# Tuning a nanobody against a RelE/StbE family toxin

The target was a type II toxin-antitoxin system mRNA interferase toxin of the RelE/StbE family, from Candidatus Uhrbacteria.

Target sequence: MMSVLQFTQHALNDLEVIPKNIAQRIVLKLEFYLSTNNPMRFAKALSGPLQGFSRFRIGDYRVIFEQNASGKIVIYTILRIKHRREIYE

Starting nanobody: QVQLVESGGGLVQAGGSLRLSCAASGYTDRIAYVGWFRQAPGKEREGVAAMSLFAGRTLYADSVKGRFTISRDKGKNTVYLQMDSLKPEDTATYYCAAALLGGGRDPFSQWGQGTQVTVSS

Predicted starting complex, target first:
């Protein structure tokens, strides 16, 4: 089974405002999670208006994503990358 | 606006080896993954191997694990598929494909023309 990482344009814009070395560490950590047998073990499911989405916690950042399967590929689509100070939920 | 060109296909005896190349050109800095797919006549196209160009993480279909190795030439925007211990069931057209940043739910949107691999018994 192949797990791939994708980003929405909003998530790419979020990365652009993060210092480059930190953004690189976030992406490397995401790829590490996807290399494991169960990436969702590192995630927390979100509720309420965000039901169906999950988040990873990487340092001071929260990474909001959804998981979809397309045949034999599992796609982790990063929706937002927010600093913990920006979390309102 | 990424162009992908495969090469290295051919006819090989069972148990033999081939090395496929996928050269990328154009706006290659938007590539997140490069992958190899294959399609035999009358069958669905299937993923064979892929590599993350961010972290170097490699992915393989179970049917090729231990026999195929995906790798990258950092200086030439080229990704390789080393295929060892080839079997007749590996016979297919092999396609290089790229997943671009911002591709949404269809991760592989850029495709090469394909190169034929034929493994004789």
């Amino acid at each position: 089974m192949m797990s791939v990482l994708q980003f929405t344009q909003h998530a790419l814009n979020d990365l652009e405002v993060i210092p480059k070395n930190i953004a690189q560490r976030i992406v490397l950590k995401l790829e590490f999670y996807l290399s494991t047998n169960n990436p969702m073990r590192f995630a927390k499911a979100l509720s309420g208006p965000l039901q169906g989405f999950s988040r990873f916690r990487i340092g001071d950042y929260r990474v909001i994503f959804e998981q979809n399967a397309s045949g034999k590929i599992v796609i982790y689509t990063i929706l937002r990358i927010k600093h913990r100070r920006e979390i309102y939920e | 606006q990424v162009q992908l060109v495969e090469s290295g296909g051919g006819l090989v005896q069972a148990g033999g080896s081939l090395r496929l190349s996928c050269a990328a050109s154009g706006y290659t800095d938007r590539i997140a993954y490069v992958g190899w797919f294959r399609q035999a006549p009358g069958k669905e196209r299937e993923g064979v191997a892929a590599m993350s160009l961010f972290a170097g993480r490699t992915l393989y279909a179970d049917s090729v694990k231990g026999r195929f190795t995906i790798s990258r030439d950092k200086g030439k925007n080229t990704v390789y598929l080393q295929m060892d211990s080839l079997k007749p069931e590996d016979t297919a057209t092999y396609y290089c494909a790229a997943a671009l940043l911002g591709g949404g739910r269809d991760p592989f949107s850029q495709w090469g023309q394909g190169t034929q691999v034929t493994v004789s018994s």

All structures and binding outcomes here were predicted from computer models of the complex, not measured.

## CDR1 and its neighbours at the target's N-terminal strand

The first trial made the changes Y33W/L101K/G102L in the nanobody (numbered sequentially). Y33, in CDR1, lay against target V4 and L5 and hydrogen-bonded to the L5 backbone and to target E31. In CDR3, L101 rested on target F7 and L12, while G102 grazed those residues and Q6. The variant was predicted to bind worse than the start, and it had no reliable placement on the target. Losing the tyrosine hydroxyl, putting a charge on a hydrophobic patch or crowding the glycine site could each have been responsible.

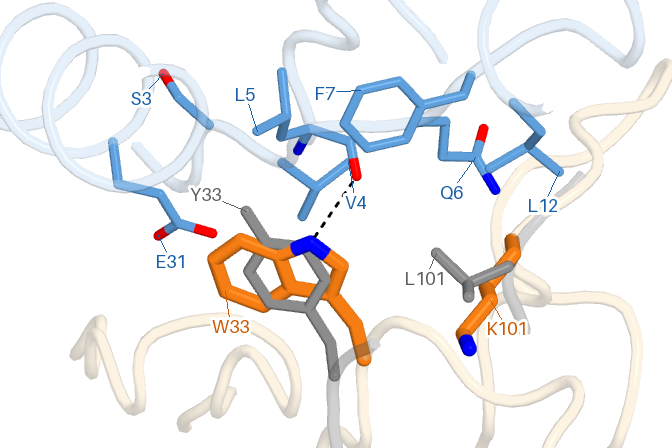
Y33W and L101K beside target S3, V4, L5, Q6, F7, L12 and E31, with old side chains in gray, new ones in orange and target residues in blue. The close-ups each come from a single predicted structure, whose polar contacts are dashed; the discussion ignores those that don't recur across predictions.

Next came D29F, at a CDR1 position with no lasting target contact. Predicted binding was essentially unchanged, so the starting design was kept. The phenylalanine found no steady partner either, probably because it lay too far from the target. Binder F54 picked up a contact with target L5, to no evident benefit.

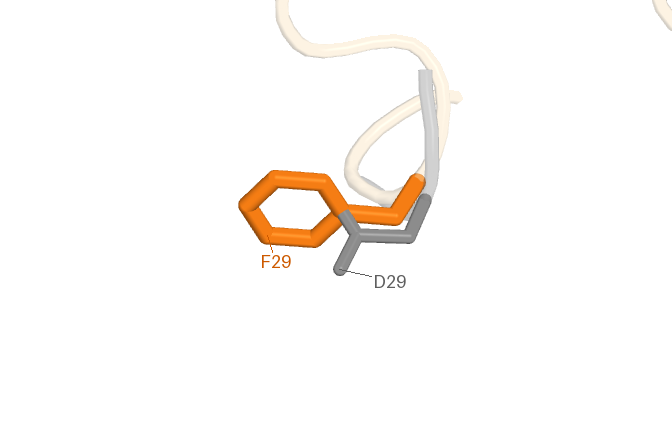
D29F, with no target residue near enough to be drawn.

The third trial, Y33F, removed only the hydroxyl from the residue that touched target V4, L5 and E31. This was predicted to impair binding, and the model could not settle on a bound arrangement. Because the aromatic ring remained, the likely loss was hydrogen bonding. A tyrosine hydroxyl can both donate and accept, which suits a site between a carboxylate and a backbone group.

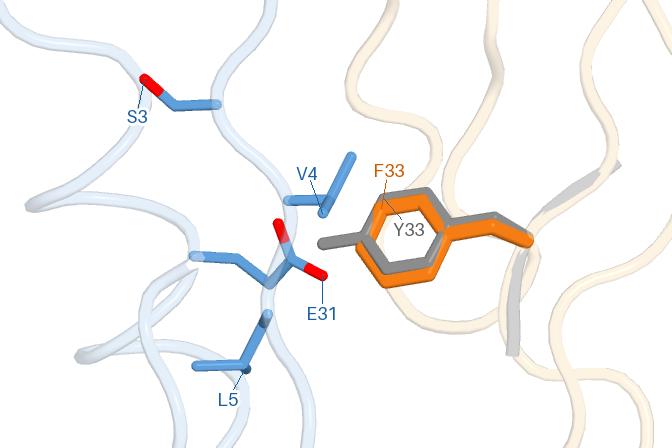
Y33F laid onto the earlier design's pose, near target S3, V4, L5 and E31.

Y33F/R57K/R105E combined that change with the replacement of two arginines. R57, in CDR2, formed a salt bridge with target E31, hydrogen-bonded to the S3 backbone and leaned on L34 and S35. R105, in CDR3, paired with target E66. The modelled interface deteriorated, leaving no dependable pose. Lysine lacks arginine's reach, and a glutamate might repel E66, but Y33F alone had already been harmful, so the other changes could not be judged.

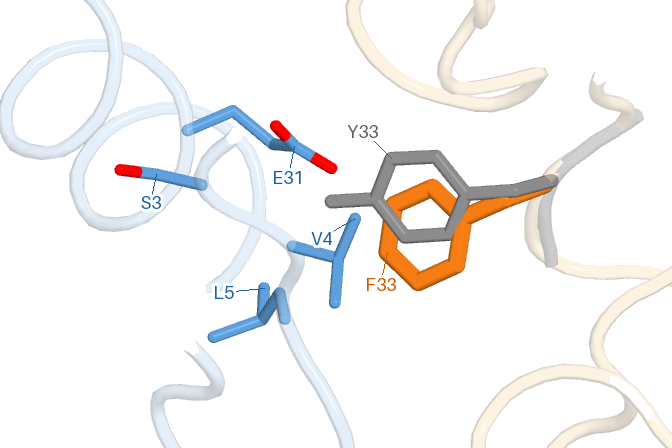
The Y33F change of this variant, superimposed on the earlier pose with target S3, V4, L5 and E31.

## CDR2 and the helix carrying E31

S52R put an arginine in place of the CDR2 serine that hydrogen-bonded to target E31. By the model, this variant was less likely to bind than the start. No convincing complex emerged. Although arginine complements glutamate in charge, a site where serine already reached its partner probably had no room for such a long side chain.

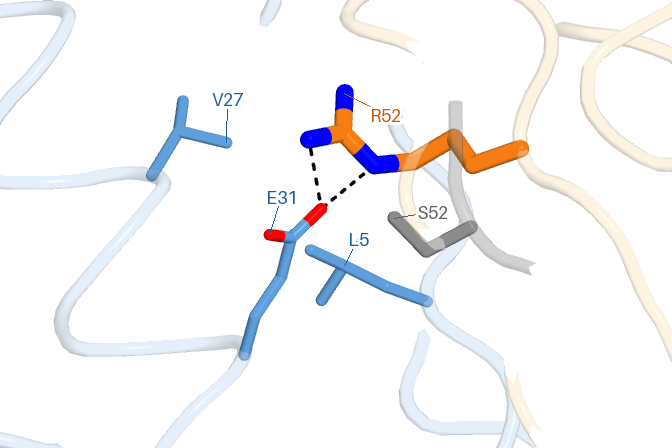
S52R with target L5, V27 and E31.

S52Y/G103I replaced the same E31 partner with tyrosine and gave a branched side chain to G103, which brushed target Q6 and F7. The pair was predicted to impair binding, and the nanobody's position became uncertain. Tyrosine carries its hydroxyl much farther from the backbone than serine does, so crowding was again plausible, though the isoleucine might also have distorted CDR3.

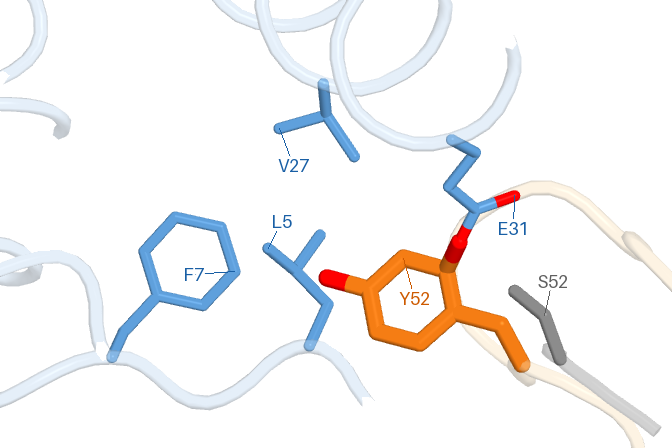
S52Y among target L5, F7, V27 and E31.

In S52V/A99D/L100K, the serine bonded to E31 became valine, and two CDR3 residues that skimmed target Q6 became charged. The modelled interaction got weaker, with no trustworthy pose to inspect. Valine is fairly small but has no side-chain hydrogen bond to offer, which suggested that position 52 needed polarity as well as compactness. The new charges could also have contributed.

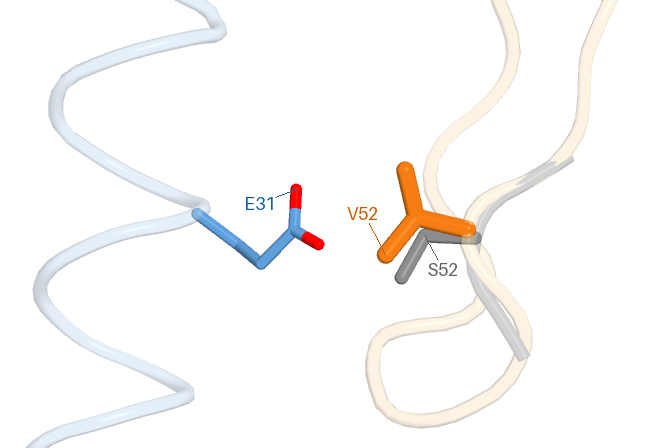
S52V overlaid on the earlier design's pose, next to target E31.

A55S added a hydroxyl to a CDR2 alanine that sat against target E31. This variant was predicted to bind far better and became the best design so far. S55 kept the packing and also hydrogen-bonded to E31. Elsewhere, binder F54 gained contact with target L5, and the backbone of binder P107 lost its hydrogen bond to target Q6. A carboxylate can accept hydrogen bonds from several directions, and serine probably supplied another donor without displacing those already there.

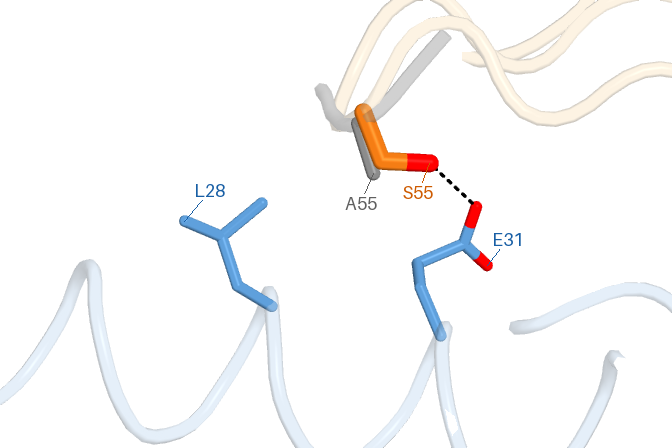
A55S beside target L28 and E31.

With S55 carried forward, the next trial was A50L/S52G. A50 had only a glancing contact with target M2, and S52 still bonded to E31. The modelled interface deteriorated relative to the best design so far. L50 did pack against M2, but G52 made no steady contact, and binder F54 lost its contacts with target L5, F7 and E31. The added packing apparently failed to offset the missing hydroxyl, although the leucine itself might have shifted the loop.

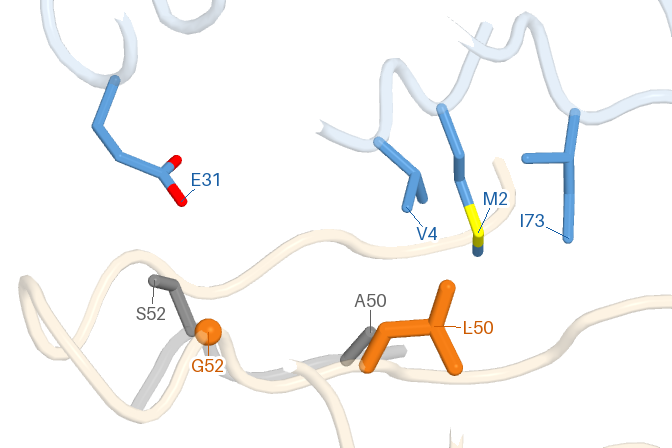
A50L/S52G with target M2, V4, E31 and I73.

## CDR2 and CDR3 across the helix and strand

F54L/G103S altered both loops of the A55S design. F54 then touched target L5, F7, V27 and E31, and the G103 backbone hydrogen-bonded to target Q6. Together the changes were predicted to improve binding, and both joined the best design so far. L54 packed only against V27, S103 hydrogen-bonded to Q6, and the salt bridge between binder R105 and target E66 disappeared. Serine may have steadied CDR3, or leucine may have fitted more easily beside the helix, but neither change was tested alone. A shorter list of contacts evidently did not have to mean weaker predicted binding.

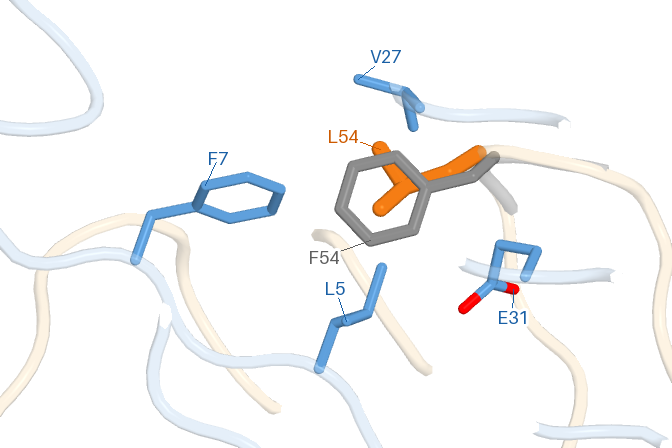
F54L with target L5, F7, V27 and E31.

T28G/S55A/P107F followed. T28 had no stable target contact, S55 packed against and bonded to target E31, and P107 rested on target I75. The modelled interaction became much weaker. A55 retained only the packing, while F107 lay on target V4 and Q6 instead of I75, and G28 stayed out of contact. Binder F37 also parted from target I73, binder L59 from target S3, and the binder's L100 backbone from target Q6. Replacing a rigid proline may have rearranged CDR3, on top of the lost bond at position 55.

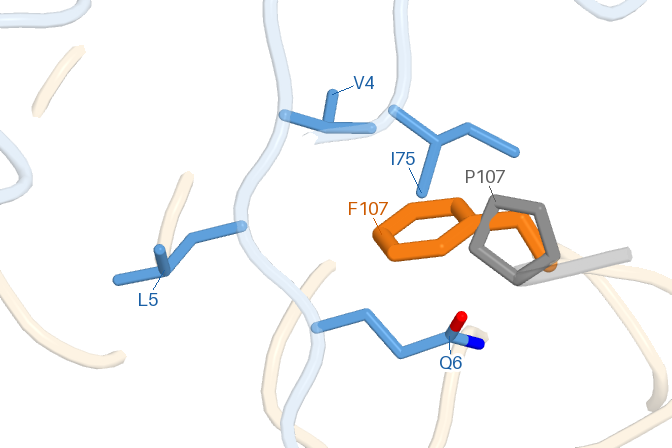
P107F near target V4, L5, Q6 and I75.

The next trial made S55A alone, removing the hydroxyl that bonded to target E31. The variant was predicted to bind far worse. Alanine still touched E31 without bonding to it, and the backbone of binder G102 lost a hydrogen bond to target Q6. Adding and removing this hydroxyl had now produced large, opposite effects, strongly suggesting that its bond to E31 mattered. This change could also have sufficed to explain the preceding trial.

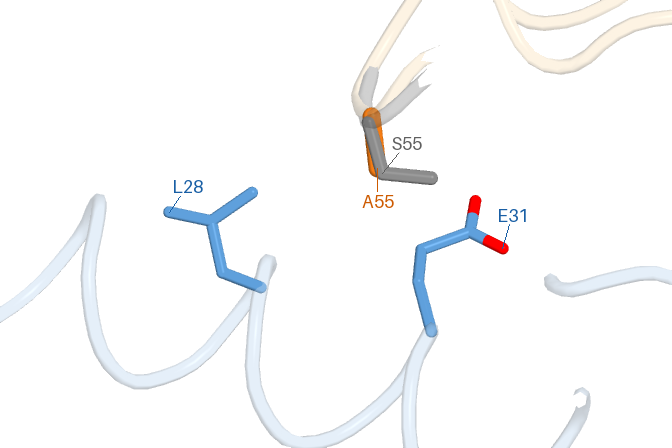
S55A beside target L28 and E31.

S55K/L59T exchanged that E31-bonding serine for lysine and shortened L59, which lay across target M2 and S3. By the model, the nanobody became much less likely to bind, and its placement was unreliable. As at position 52, a long cationic side chain may have been a poor substitute for a small hydroxyl. Threonine would also have offered less hydrophobic surface to M2, so the cause remained unresolved.

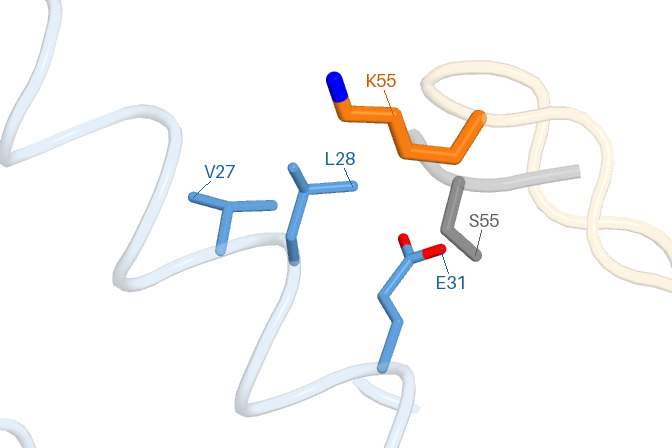
S55K with target V27, L28 and E31.

## The interface margins and the patch at M2

A32G/D106N changed a residue in CDR1 and one in CDR3, neither in steady contact with the target. The modelled interaction stayed about level, and the pair was not kept. G32 remained out of contact and N106 only grazed target Q6, probably too lightly to matter.

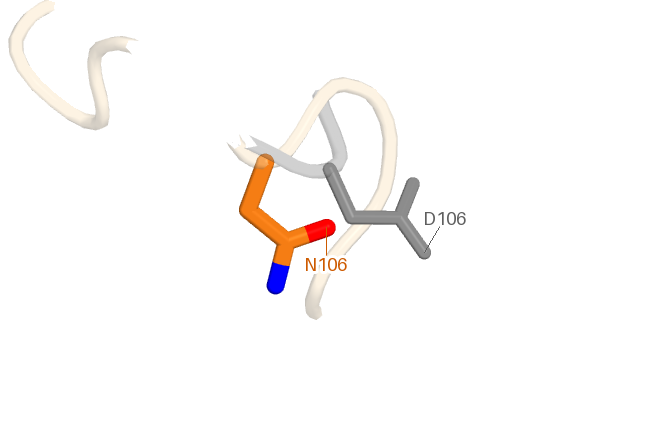
D106N, with no target residue within drawing distance.

L59Y placed an aromatic ring where leucine had packed against target M2 and S3. It was predicted to impair binding severely, and no well-defined complex was found. The longer, rigid tyrosine plausibly did not fit against the start of the target's strand. Along with the less conclusive L59T variant, this pointed to a preference for a medium-sized aliphatic side chain.

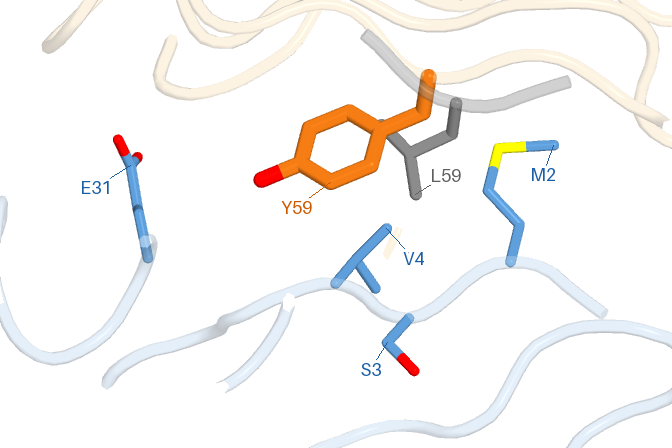
L59Y near target M2, S3, V4 and E31.

A32G/V34M/S109T involved two CDR1 residues and one in CDR3, none of which consistently touched the target. The modelled interface improved, and all three changes entered the best design so far. The new residues made no steady target contacts either, so contacts did not explain the gain. An indirect effect on loop shape was possible, since positions 32 and 34 flanked Y33. A32G had also appeared in a neutral pair, and no single change could be credited.

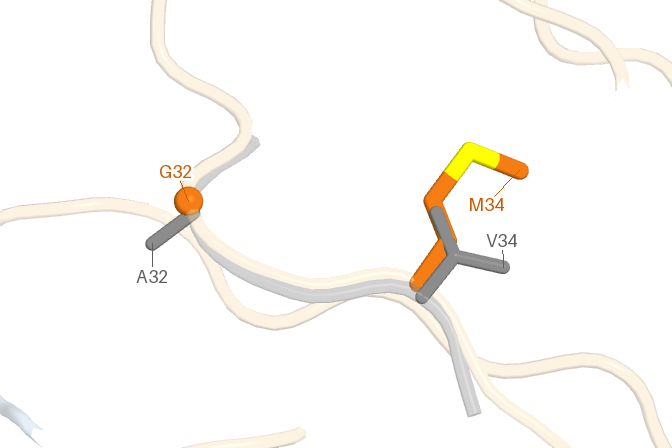
A32G and V34M, with no target residue close enough to show.

A50K introduced a lysine at the CDR2 alanine that lightly touched target M2. The variant was predicted to bind far worse than the best design so far and could not be placed with confidence. The earlier variant with leucine here had at least kept a defined pose, so the likely problem was burying a long, charged side chain beside methionine.

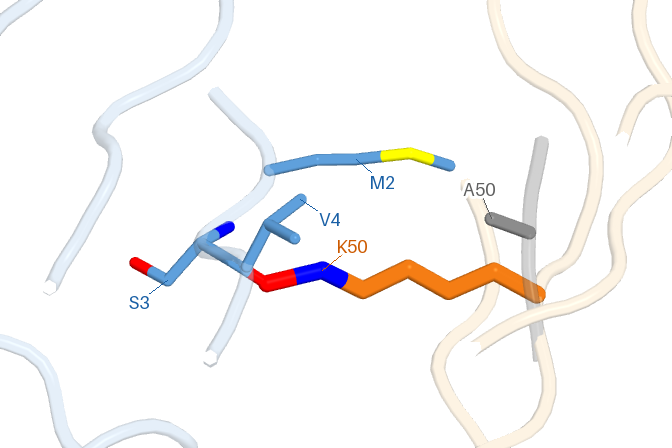
A50K with target M2, S3 and V4.

## The interface as a whole

The best design overall carried A32G/V34M/F54L/A55S/G103S/S109T. It was predicted to bind far better than the start, with a confidently modelled interface.

Final nanobody: QVQLVESGGGLVQAGGSLRLSCAASGYTDRIGYMGWFRQAPGKEREGVAAMSLLSGRTLYADSVKGRFTISRDKGKNTVYLQMDSLKPEDTATYYCAAALLGSGRDPFTQWGQGTQVTVSS

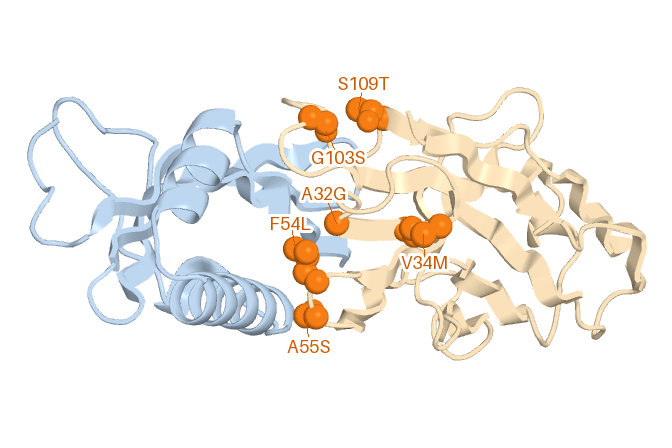
The final complex, with the target in pale blue, the binder in pale orange and side chains that differ from the start as orange spheres.

Above all, the predictions favored a closely fitted set of polar groups around target E31: tyrosine at binder position 33, serines at 52 and 55, and arginine at 57. Single changes gave the clearest support for the hydroxyls of Y33 and S55, whereas R57 was only altered in combination. Y33 and R57 also bonded to the backbone of the target's N-terminal strand, and CDR3 held that strand at Q6 and F7 through S103 and the backbones of L100 and G102.

Around these polar contacts, the favored design used hydrophobic packing: binder L54 on target V27, L59 on M2 and S3, L101 on F7 and L12, P107 on V4 and I75, and framework F37 on I73. The predictions argued against removing the hydroxyls around E31, placing long or bulky residues at 52 or 55, putting tyrosine at 59, or introducing lysine at 50. Beside this target's E31, they favored a small, well-placed hydrogen-bond donor over an additional positive charge.